# Fitting a nanobody to a helical face of a Roadblock/LC7 protein

The surface this nanobody covered on its target, a Roadblock/LC7 domain-containing protein, was mostly helical. Small serine and alanine side chains lay at its center, flanked by a hydrophobic patch and an aspartate.

Target sequence: MIWMMDGGALSLGFDKDQIGWAYRNAKEAEALLTVAREAQSAMVSQELVERALAKSFSAFLKLTSCTLILDPQGQVAQAQVAPRNLVMKFTNLYKKCLSAVREGRLSNLDSLKVGELLNSACLSIIDSVLVSCQ

Starting nanobody: QVQLVESGGGLVRPGGSLRLSCAASGSSVRFLDMGWYRQAPGKQRELVARINILDYPVYADSVKGRFTISRDNAKNAVYLQMNSLKPEDTAVYYCNARDYAGGRRDYWGQGTQVTVSS

The predicted pose of the binder on its target:
């Protein structure tokens, strides 16, 4: 995670635009899901959900870049919140969501719920980063 | 709309343990960030522990190693196990749920009092 609660210990590996970029991709996923809910074609709705899943995953990938957090003395401070377990869990969830939607056996409503689940998990991670920087 | 009811607070001596429960209704806790916050008199409300949608917990430094947050999807509840309690843990403890679907929204319980004294 690139945000620190102490301004003197900010990571130099990423700038604050990385978190902003992640948020924008998650908001785009939300917008795609809104449009998918209103689509009159099941095929169009499914395509929009698949695109939303990809946007949620892109947002997540931006957050997973490992960064060493240095204190003012140049020593490694606390590593960000255990990203390996989180990376595995989110990636597995993404794969399950994409597979379920592509199989074509979900109703349009259930496909939307799958998309909302993944994007909610992404936003949950982004907020955890922001809480850690306070 | 999510409703949260805390229970399990009380009076306990230093070194004791308590388990707080937060029962949720109106939505499944598996789709929510769940957390415990506390507020002592004259102080701001502070984070104690949170567990995100992927079951990853975060703890305040003052409670690490002593408190454990957990989620029980079957009972639609979240718990805070508090061990090795200290007088400085005395506060009103609040359950929070954060829903990200349809824009971010926070829900709060009414709180449960925890008092740690000799």
């Amino acid at each position: 995670m690139i945000w620190m609660m102490d301004g003197g210990a900010l990571s130099l590996g990423f700038d604050k635009d990385q978190i902003g970029w992640a948020y924008r991709n998650a908001k785009e996923a939300e917008a795609l899901l809104t449009v998918a809910r209103e689509a009159q074609s099941a095929m169009v709705s499914q395509e929009l959900v698949e695109r939303a899943l990809a946007k949620s995953f892109s947002a997540f990938l931006k957050l997973t870049s490992c960064t060493l957090i240095l204190d003012p003395q140049g020593q490694v401070a606390q590593a960000q919140v255990a990203p390996r377990n989180l990376v595995m869990k989110f990636t597995n969830l993404y794969k399950k969501c994409l597979s379920a939607v592509r199989e074509g056996r979900l109703s349009n409503l259930d496909s939307l719920k799958v998309g909302e689940l993944l994007n909610s998990a992404c936003l949950s991670i982004i907020d955890s980063v922001l809480v850690s920087c306070q | 709309q999510v409703q949260l009811v805390e229970s399990g607070g009380g009076l306990v001596r230093p070194g004791g343990s308590l388990r707080l429960s937060c029962a949720a209704s109106g939505s499944s806790v598996r789709f929510l960030d769940m957390g415990w916050y506390r507020q002592a008199p004259g102080k701001q409300r502070e984070l104690v522990a949170r567990i995100n949608i992927l079951d990853y917990p975060v703890y305040a430094d003052s409670v690490k190693g002593r408190f454990t947050i957990s989620r029980d999807n079957a009972k639609n509840a979240v718990y805070l196990q508090m061990n090795s309690l200290k007088p400085e843990d005395t506060a009103v403890y609040y359950c929070n749920a954060r829903d990200y679907a349809g824009g971010r929204r926070d829900y709060w319980g009414q709180g449960t009092q925890v008092t740690v004294s000799s």

All structures, and every gain or loss in binding, were computed rather than measured. Numbering runs sequentially along each chain and follows no antibody scheme.

Initially, the nanobody's Ile53 and Leu54 sat around target Ala121, while its Arg98, Tyr100 and Arg104 converged on target Asp127. Each step made substitutions in the parent sequence, meaning the best nanobody so far.

## Step 1: Positions 33, 54 and 102

The modeled complex suggested that leucine in place of Asp33 (CDR1), isoleucine in place of Leu54 (CDR2) and leucine in place of Gly102 (CDR3) loosened binding greatly. Asp33 had hydrogen-bonded to target Ser124, Leu54 had nestled among target Leu86, Lys89, Phe90 and Ala121, and Gly102 had grazed target Glu30. The variant had no reliable pose to explain the loss and was dropped.

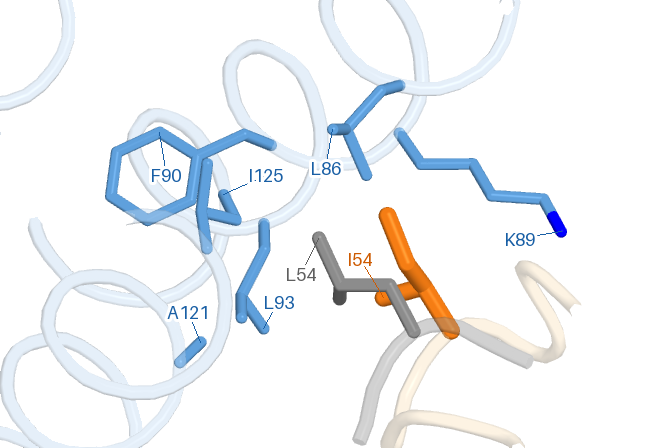
Isoleucine (orange) in place of Leu54 (gray), overlaid on the parent's pose, with target residues including Leu86, Lys89 and Phe90 in blue. Here and below, any dashes link polar atoms that lie close in one sampled model; the text counts only contacts that most of the models share.

## Step 2: Positions 33 and 57

With serine in place of Asp33 and threonine in place of Pro57, predicted binding improved, and both were kept. Ser33 only brushed target Ser124, giving up the aspartate's hydrogen bond, while the nanobody's Asn52 settled against that serine. Its Gly103 lost a backbone hydrogen bond to target Glu30. Position 57, in CDR2, made no lasting contact either way. Removing a negative charge near target Asp127 may have helped, but neither substitution was tested alone.

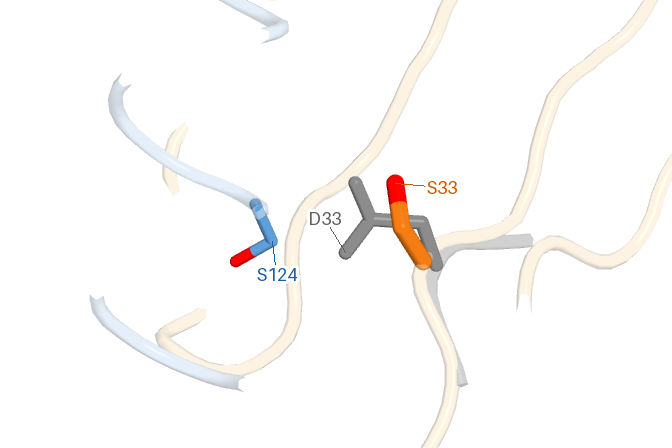
Serine in place of Asp33, beside target Ser124.

## Step 3: Position 102

Against the parent sequence, serine in place of Gly102 was predicted to make a poorer binder, so glycine stayed. It had just grazed target Glu116, and serine made no consistent contact. That explains little, although the loop may have needed glycine's backbone freedom.

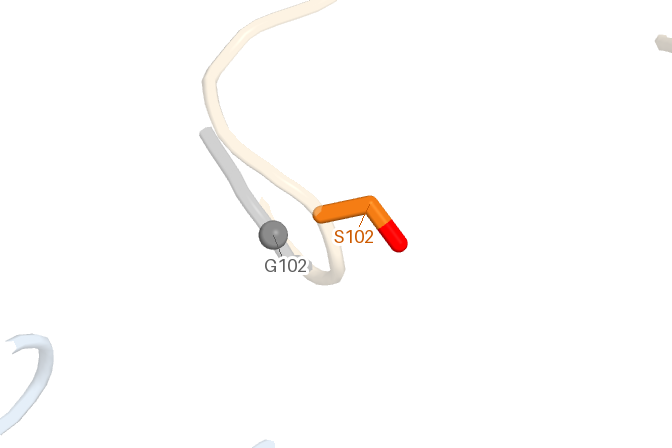
Serine in place of Gly102, with no target residue close enough to draw.

## Step 4: Positions 31, 53 and 54

Modeling suggested that threonine in place of Phe31, alanine in place of Ile53 and phenylalanine in place of Leu54 weakened binding sharply, and they were discarded. Phe31, in CDR1, had rested on target Leu117, and Ile53 had covered target Ser120, Ala121 and Ser124. Shrinking both while enlarging residue 54 plausibly spoiled the fit, though no trustworthy pose emerged.

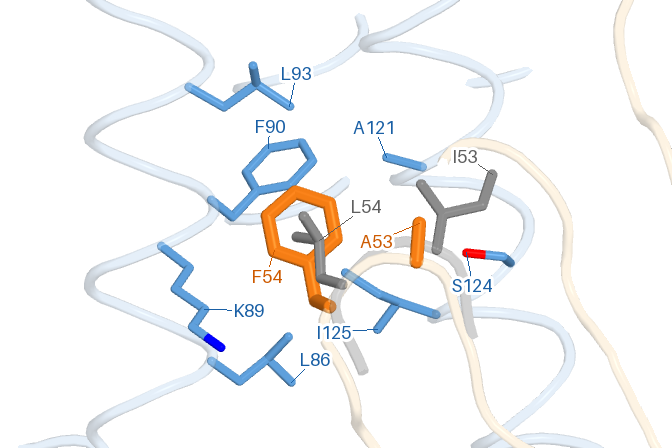
Phenylalanine in place of Leu54 and alanine in place of Ile53, near target Phe90, Ala121 and Ser124.

## Step 5: Position 100

The takeaway for phenylalanine in place of Tyr100 was better predicted binding, and it was carried forward. This CDR3 ring still lay across target Ser120, Leu123, Ser124 and Asp127. The hydroxyl's hydrogen bond to that aspartate disappeared, and the nanobody's Arg50 formed a salt bridge to it. Removing the hydroxyl may have made room for a charged partner, so a lost hydrogen bond need not be a net cost.

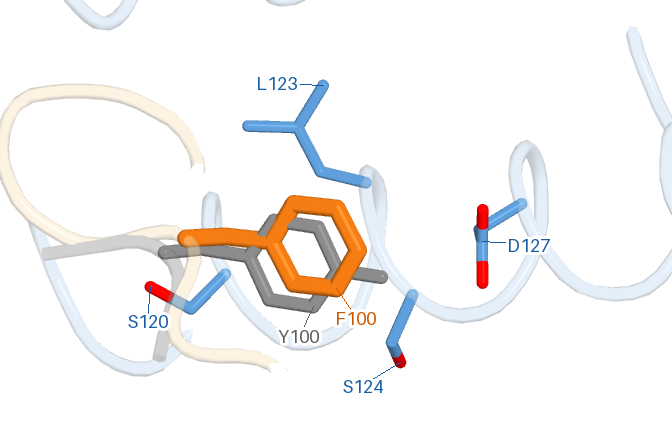
Phenylalanine in place of Tyr100, against target Ser120, Leu123, Ser124 and Asp127.

## Step 6: Positions 33 and 52

Glycine in place of Ser33 and proline in place of Asn52 were predicted to leave a weaker binder, and neither was kept. Gly33 still skimmed target Ser124, and Pro52 added target Ile125 and Ser128 to the asparagine's contact with Ser124. However, the nanobody's Leu54 lost its backbone hydrogen bond to target Lys89, and its Tyr56 left target Ser128. Proline's rigid backbone may have distorted CDR2.

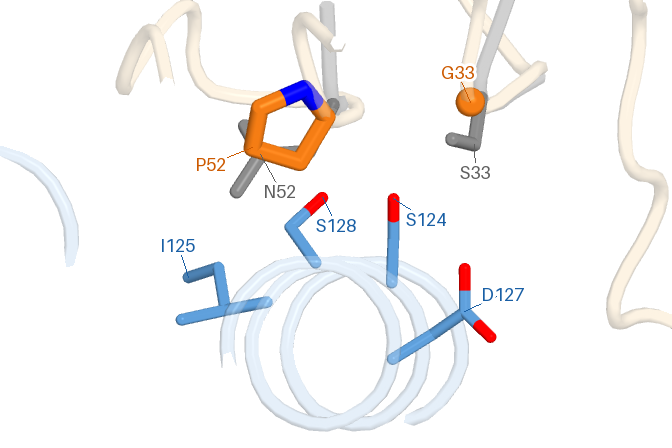
Proline in place of Asn52 and glycine in place of Ser33, near target Ser124, Ile125 and Ser128.

## Step 7: Position 28

The modeled complex suggested that aspartate in place of Ser28 left binding about the same. Neither side chain at this CDR1 position engaged the target steadily, and the parent sequence stood.

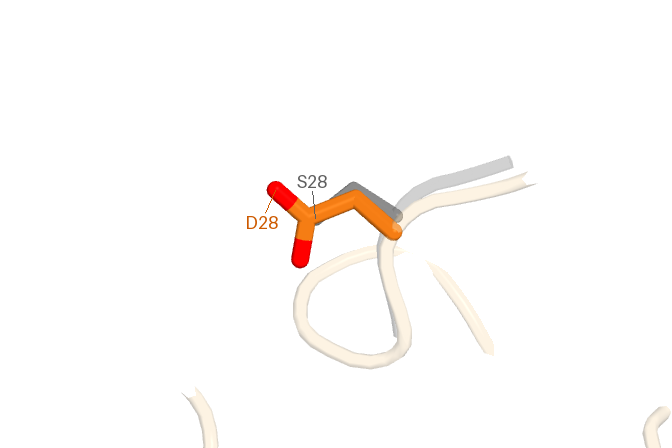
Aspartate in place of Ser28, with no target residue near enough to show.

## Step 8: Positions 28, 29 and 52

For aspartate in place of Ser28, isoleucine in place of Val29 and serine in place of Asn52, computed binding improved, and all three were adopted. Positions 28 and 29 stayed off the interface, while Ser52 reached target Ile125 as well as Ser124. The nanobody's Leu54 gained target Leu93, giving up Leu86 and the backbone hydrogen bond to Lys89. Its Tyr56 reached target Val129, and its Ala101 formed a backbone hydrogen bond to target Ser120. The smaller serine may have let CDR2 reseat, although Ile29 could have contributed indirectly.

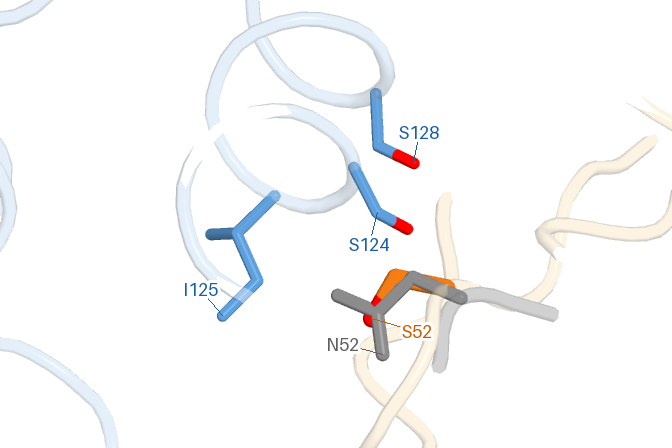
Serine in place of Asn52, beside target Ser124, Ile125 and Ser128.

## Step 9: Positions 53, 54 and 100

Tyrosine in place of each of Ile53, Leu54 and Phe100 was predicted to give a far poorer binder, which was rejected. The variant could not be placed with confidence. Ile53 and Leu54 had both pressed against target Ala121, where bulky rings may not have fitted, and Tyr100 restored the hydroxyl disfavored in step 5.

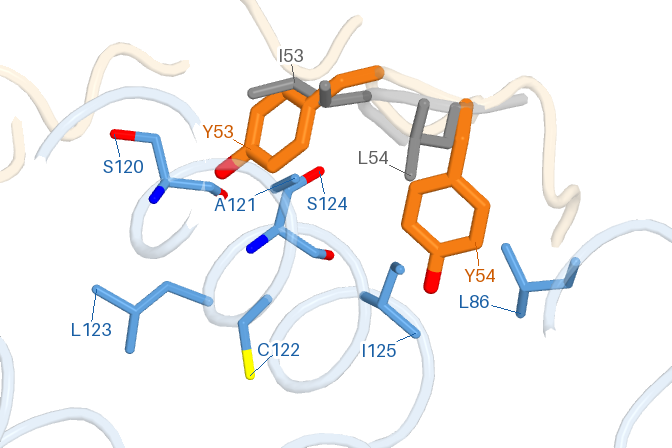
Tyrosines in place of Leu54 and Ile53, overlaid on the parent's pose near target Leu86, Ala121 and Ser124.

## Step 10: Positions 33, 50 and 56

In the model, glycine in place of Ser33, tyrosine in place of Arg50 and histidine in place of Tyr56 loosened binding greatly, so the parent sequence remained. Gly33 lost the serine's faint contacts. In CDR2, Tyr50 offered target Asp127 a hydrogen bond instead of a salt bridge, and touched target Ser128 instead of Val131. Tyr56 had spanned target Pro83, Leu86, Ser128 and Val129, of which histidine kept only Leu86. Lost charge pairing and coverage probably outweighed gains elsewhere, such as the restored bond from Gly103 to target Glu30.

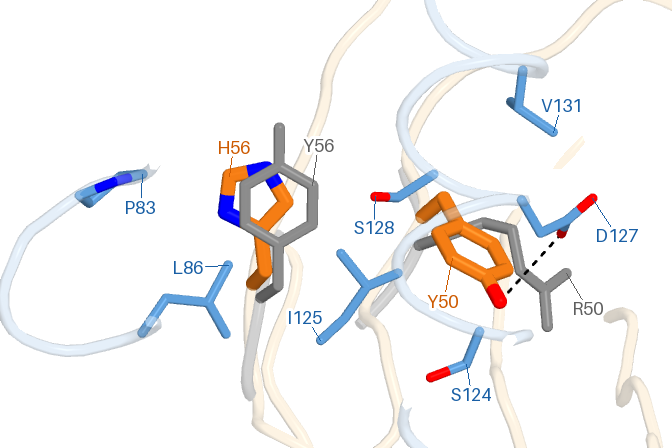
Histidine in place of Tyr56 and tyrosine in place of Arg50, near target Pro83, Leu86, Asp127 and Val131.

## Step 11: Positions 33 and 54

With tyrosine in place of Ser33 and glutamine in place of Leu54, predicted binding deteriorated severely, and the pair was dropped. No dependable pose was found. Glutamine would have brought a polar amide to leucine's largely greasy seat among target Lys89, Phe90, Leu93 and Ala121, while tyrosine may have crowded target Ser124.

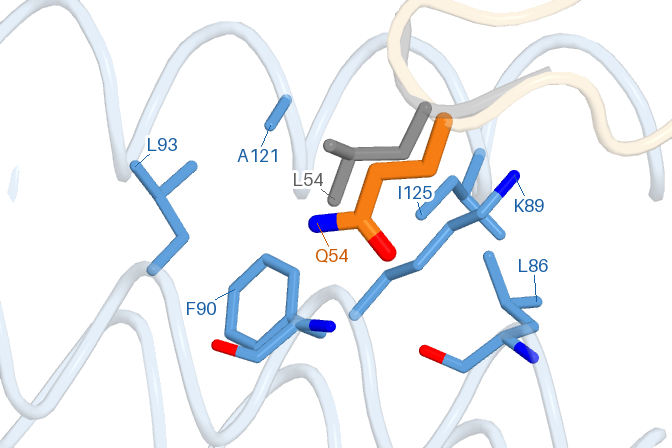
Glutamine in place of Leu54, overlaid on the parent's pose near target Lys89, Phe90, Leu93 and Ala121.

## Step 12: Positions 52 and 100

Asparagine in place of Ser52 and tyrosine in place of Phe100 were predicted to make a much poorer binder, and were set aside. Asn52 lost target Ile125. Tyr100 regained its hydrogen bond to target Asp127, and the nanobody's Leu54 recovered its earlier contacts. But its Arg50 lost both the salt bridge and target Val131, and its Ile53 lost a backbone hydrogen bond to target Ser124. This fitted the idea that the hydroxyl and Arg50 competed for the aspartate.

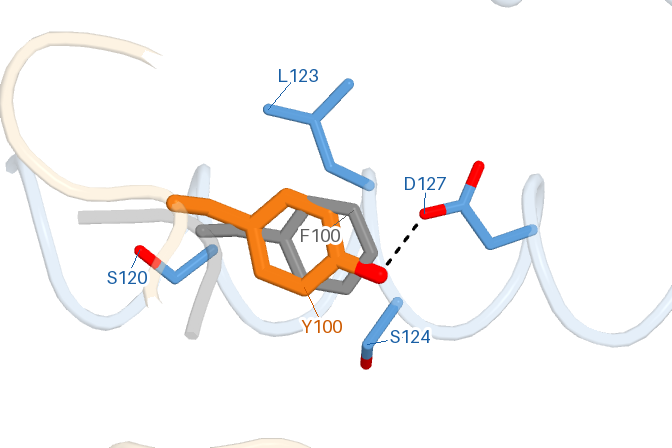
Tyrosine in place of Phe100, against target Ser120, Leu123, Ser124 and Asp127.

## Step 13: Position 54

The modeled complex suggested that isoleucine in place of Leu54 loosened binding, so leucine stayed. On the target, isoleucine kept Phe90 but exchanged Lys89, Leu93 and Ala121 for Leu86 and Ile125. The nanobody's Ser52, Tyr56 and Ala101 also lost the contacts gained in step 8. Because these side chains are isomers, shape was the likely cause: isoleucine branches closer to the backbone.

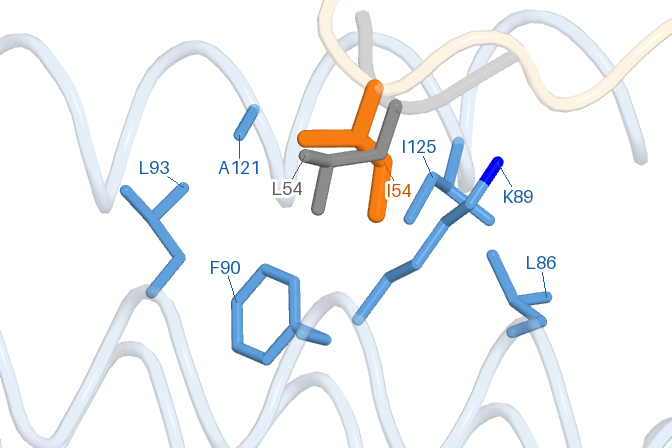
Isoleucine in place of Leu54, among target Leu86, Phe90, Leu93 and Ile125.

## Step 14: Positions 53 and 54

The takeaway for valine in place of Ile53 and asparagine in place of Leu54 was a large drop in predicted binding, and neither was retained. Without a credible pose, the cause stayed uncertain. Valine would have offered less surface over target Ala121, and asparagine would have been a polar neighbor for target Phe90 and Leu93.

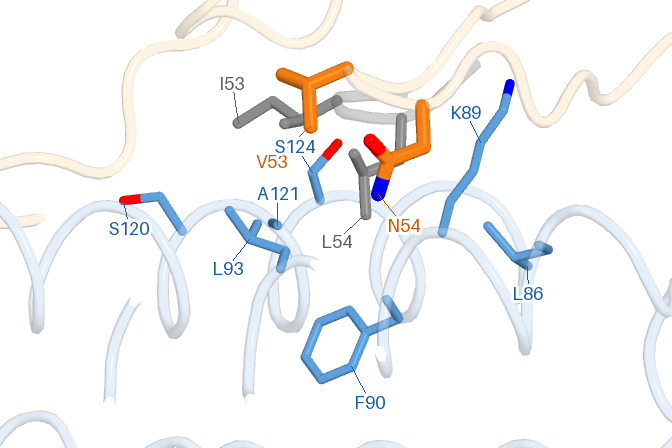
Asparagine in place of Leu54 and valine in place of Ile53, overlaid on the parent's pose near target Phe90, Leu93 and Ala121.

## Step 15: Positions 52, 58 and 100

Glycine in place of Ser52, alanine in place of Val58 and leucine in place of Phe100 were predicted to leave a far weaker binder, and were discarded. Ser52 had touched target Ser124 and Ile125, Val58 in CDR2 had met target Ser128 and Ser132, and Phe100 had covered the helix around target Leu123. Trimming all three probably removed too much packing, though the new pose was too uncertain to tell.

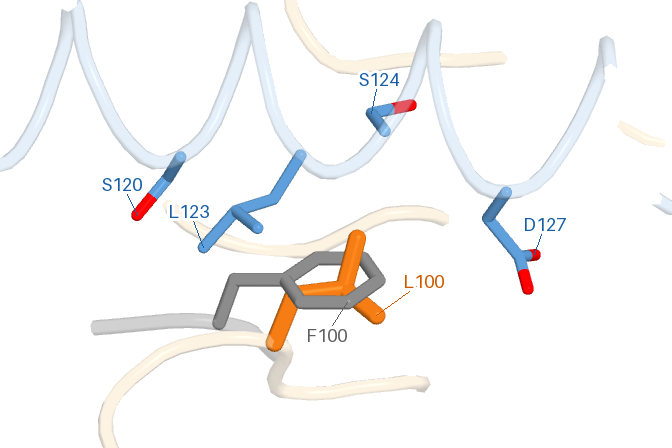
Leucine in place of Phe100, near target Ser120, Leu123, Ser124 and Asp127.

## Step 16: Positions 54 and 100

Modeling suggested that valine in place of Leu54 and leucine in place of Phe100 weakened binding greatly, leaving the parent sequence unchanged. No convincing pose emerged. Valine branches like isoleucine and may have fallen short of target Leu93, while leucine lacked the flat ring that had lain along the target helix.

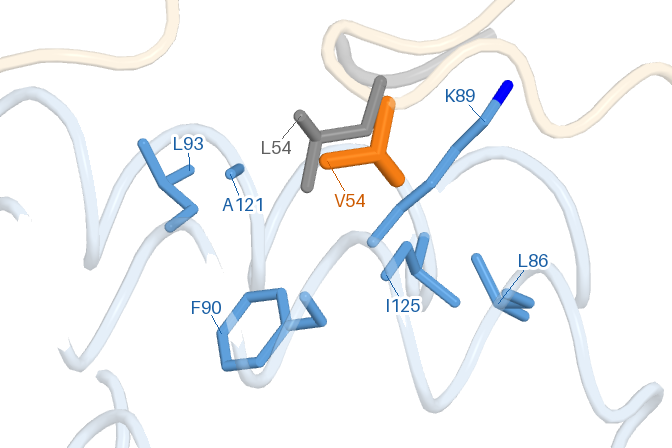
Valine in place of Leu54, near target Lys89, Phe90, Leu93 and Ala121.

## Step 17: Positions 33, 54 and 100

With leucine in place of Ser33, isoleucine in place of Leu54 and leucine in place of Phe100, computed binding deteriorated steeply, and the set was rejected. Its contacts could not be assigned reliably. Ile54 had already been unfavorable alone; losing the ring and adding bulk beside target Ser124 and Asp127 may have compounded that.

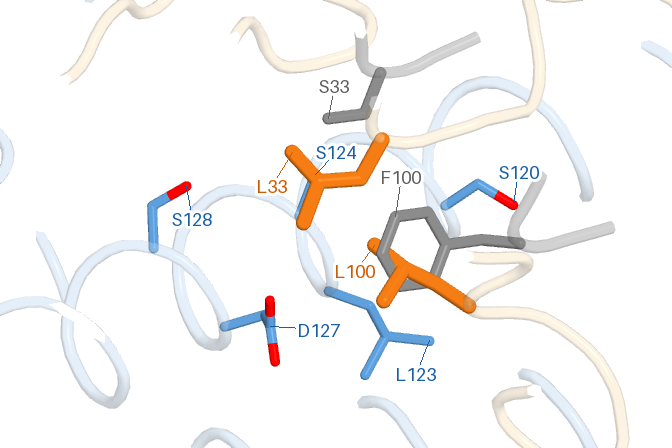
Leucines in place of Phe100 and Ser33, near target Leu123, Ser124, Asp127 and Ser128.

## What this target wants from a binder

The best design came from step 8 and was predicted to bind far better than the start, with a confidently modeled interface. Its new residues were Asp28, Ile29, Ser33, Ser52, Thr57 and Phe100.

Final nanobody: QVQLVESGGGLVRPGGSLRLSCAASGSDIRFLSMGWYRQAPGKQRELVARISILDYTVYADSVKGRFTISRDNAKNAVYLQMNSLKPEDTAVYYCNARDFAGGRRDYWGQGTQVTVSS

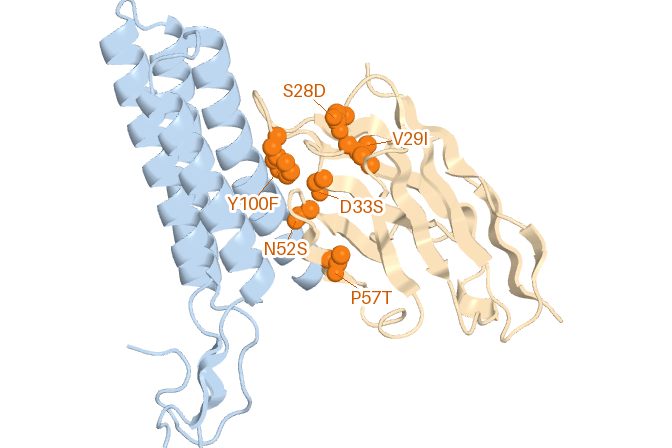
The final complex, with the target pale blue, the nanobody pale orange and side chains that differ from the start as orange spheres.

The predictions favored a closely fitted, largely hydrophobic CDR2: Ile53 over target Ala121, leucine at 54 against target Phe90 and Leu93, and a broad Tyr56 stretching from target Pro83 to Val129. Around the edges, Phe31 met target Leu117, framework Leu47 met target Val131, and Val58 met target Ser132.

At target Asp127, they favored positive charge from the nanobody's Arg50 and Arg98, beside an aromatic ring with no hydroxyl at 100. Small serines at 33 and 52 suited the approach to target Ser124, though neither was tested alone.

The clearest choices to avoid were isoleucine at 54, tyrosine at 100 and serine at 102, each disfavored in a comparison differing only at that position. Aromatic or polar residues at 54, bulk at 33, leucine at 100 and replacements for Arg50, Ile53 or Tyr56 also accompanied large predicted losses, but only in combinations, so their individual costs remained unknown.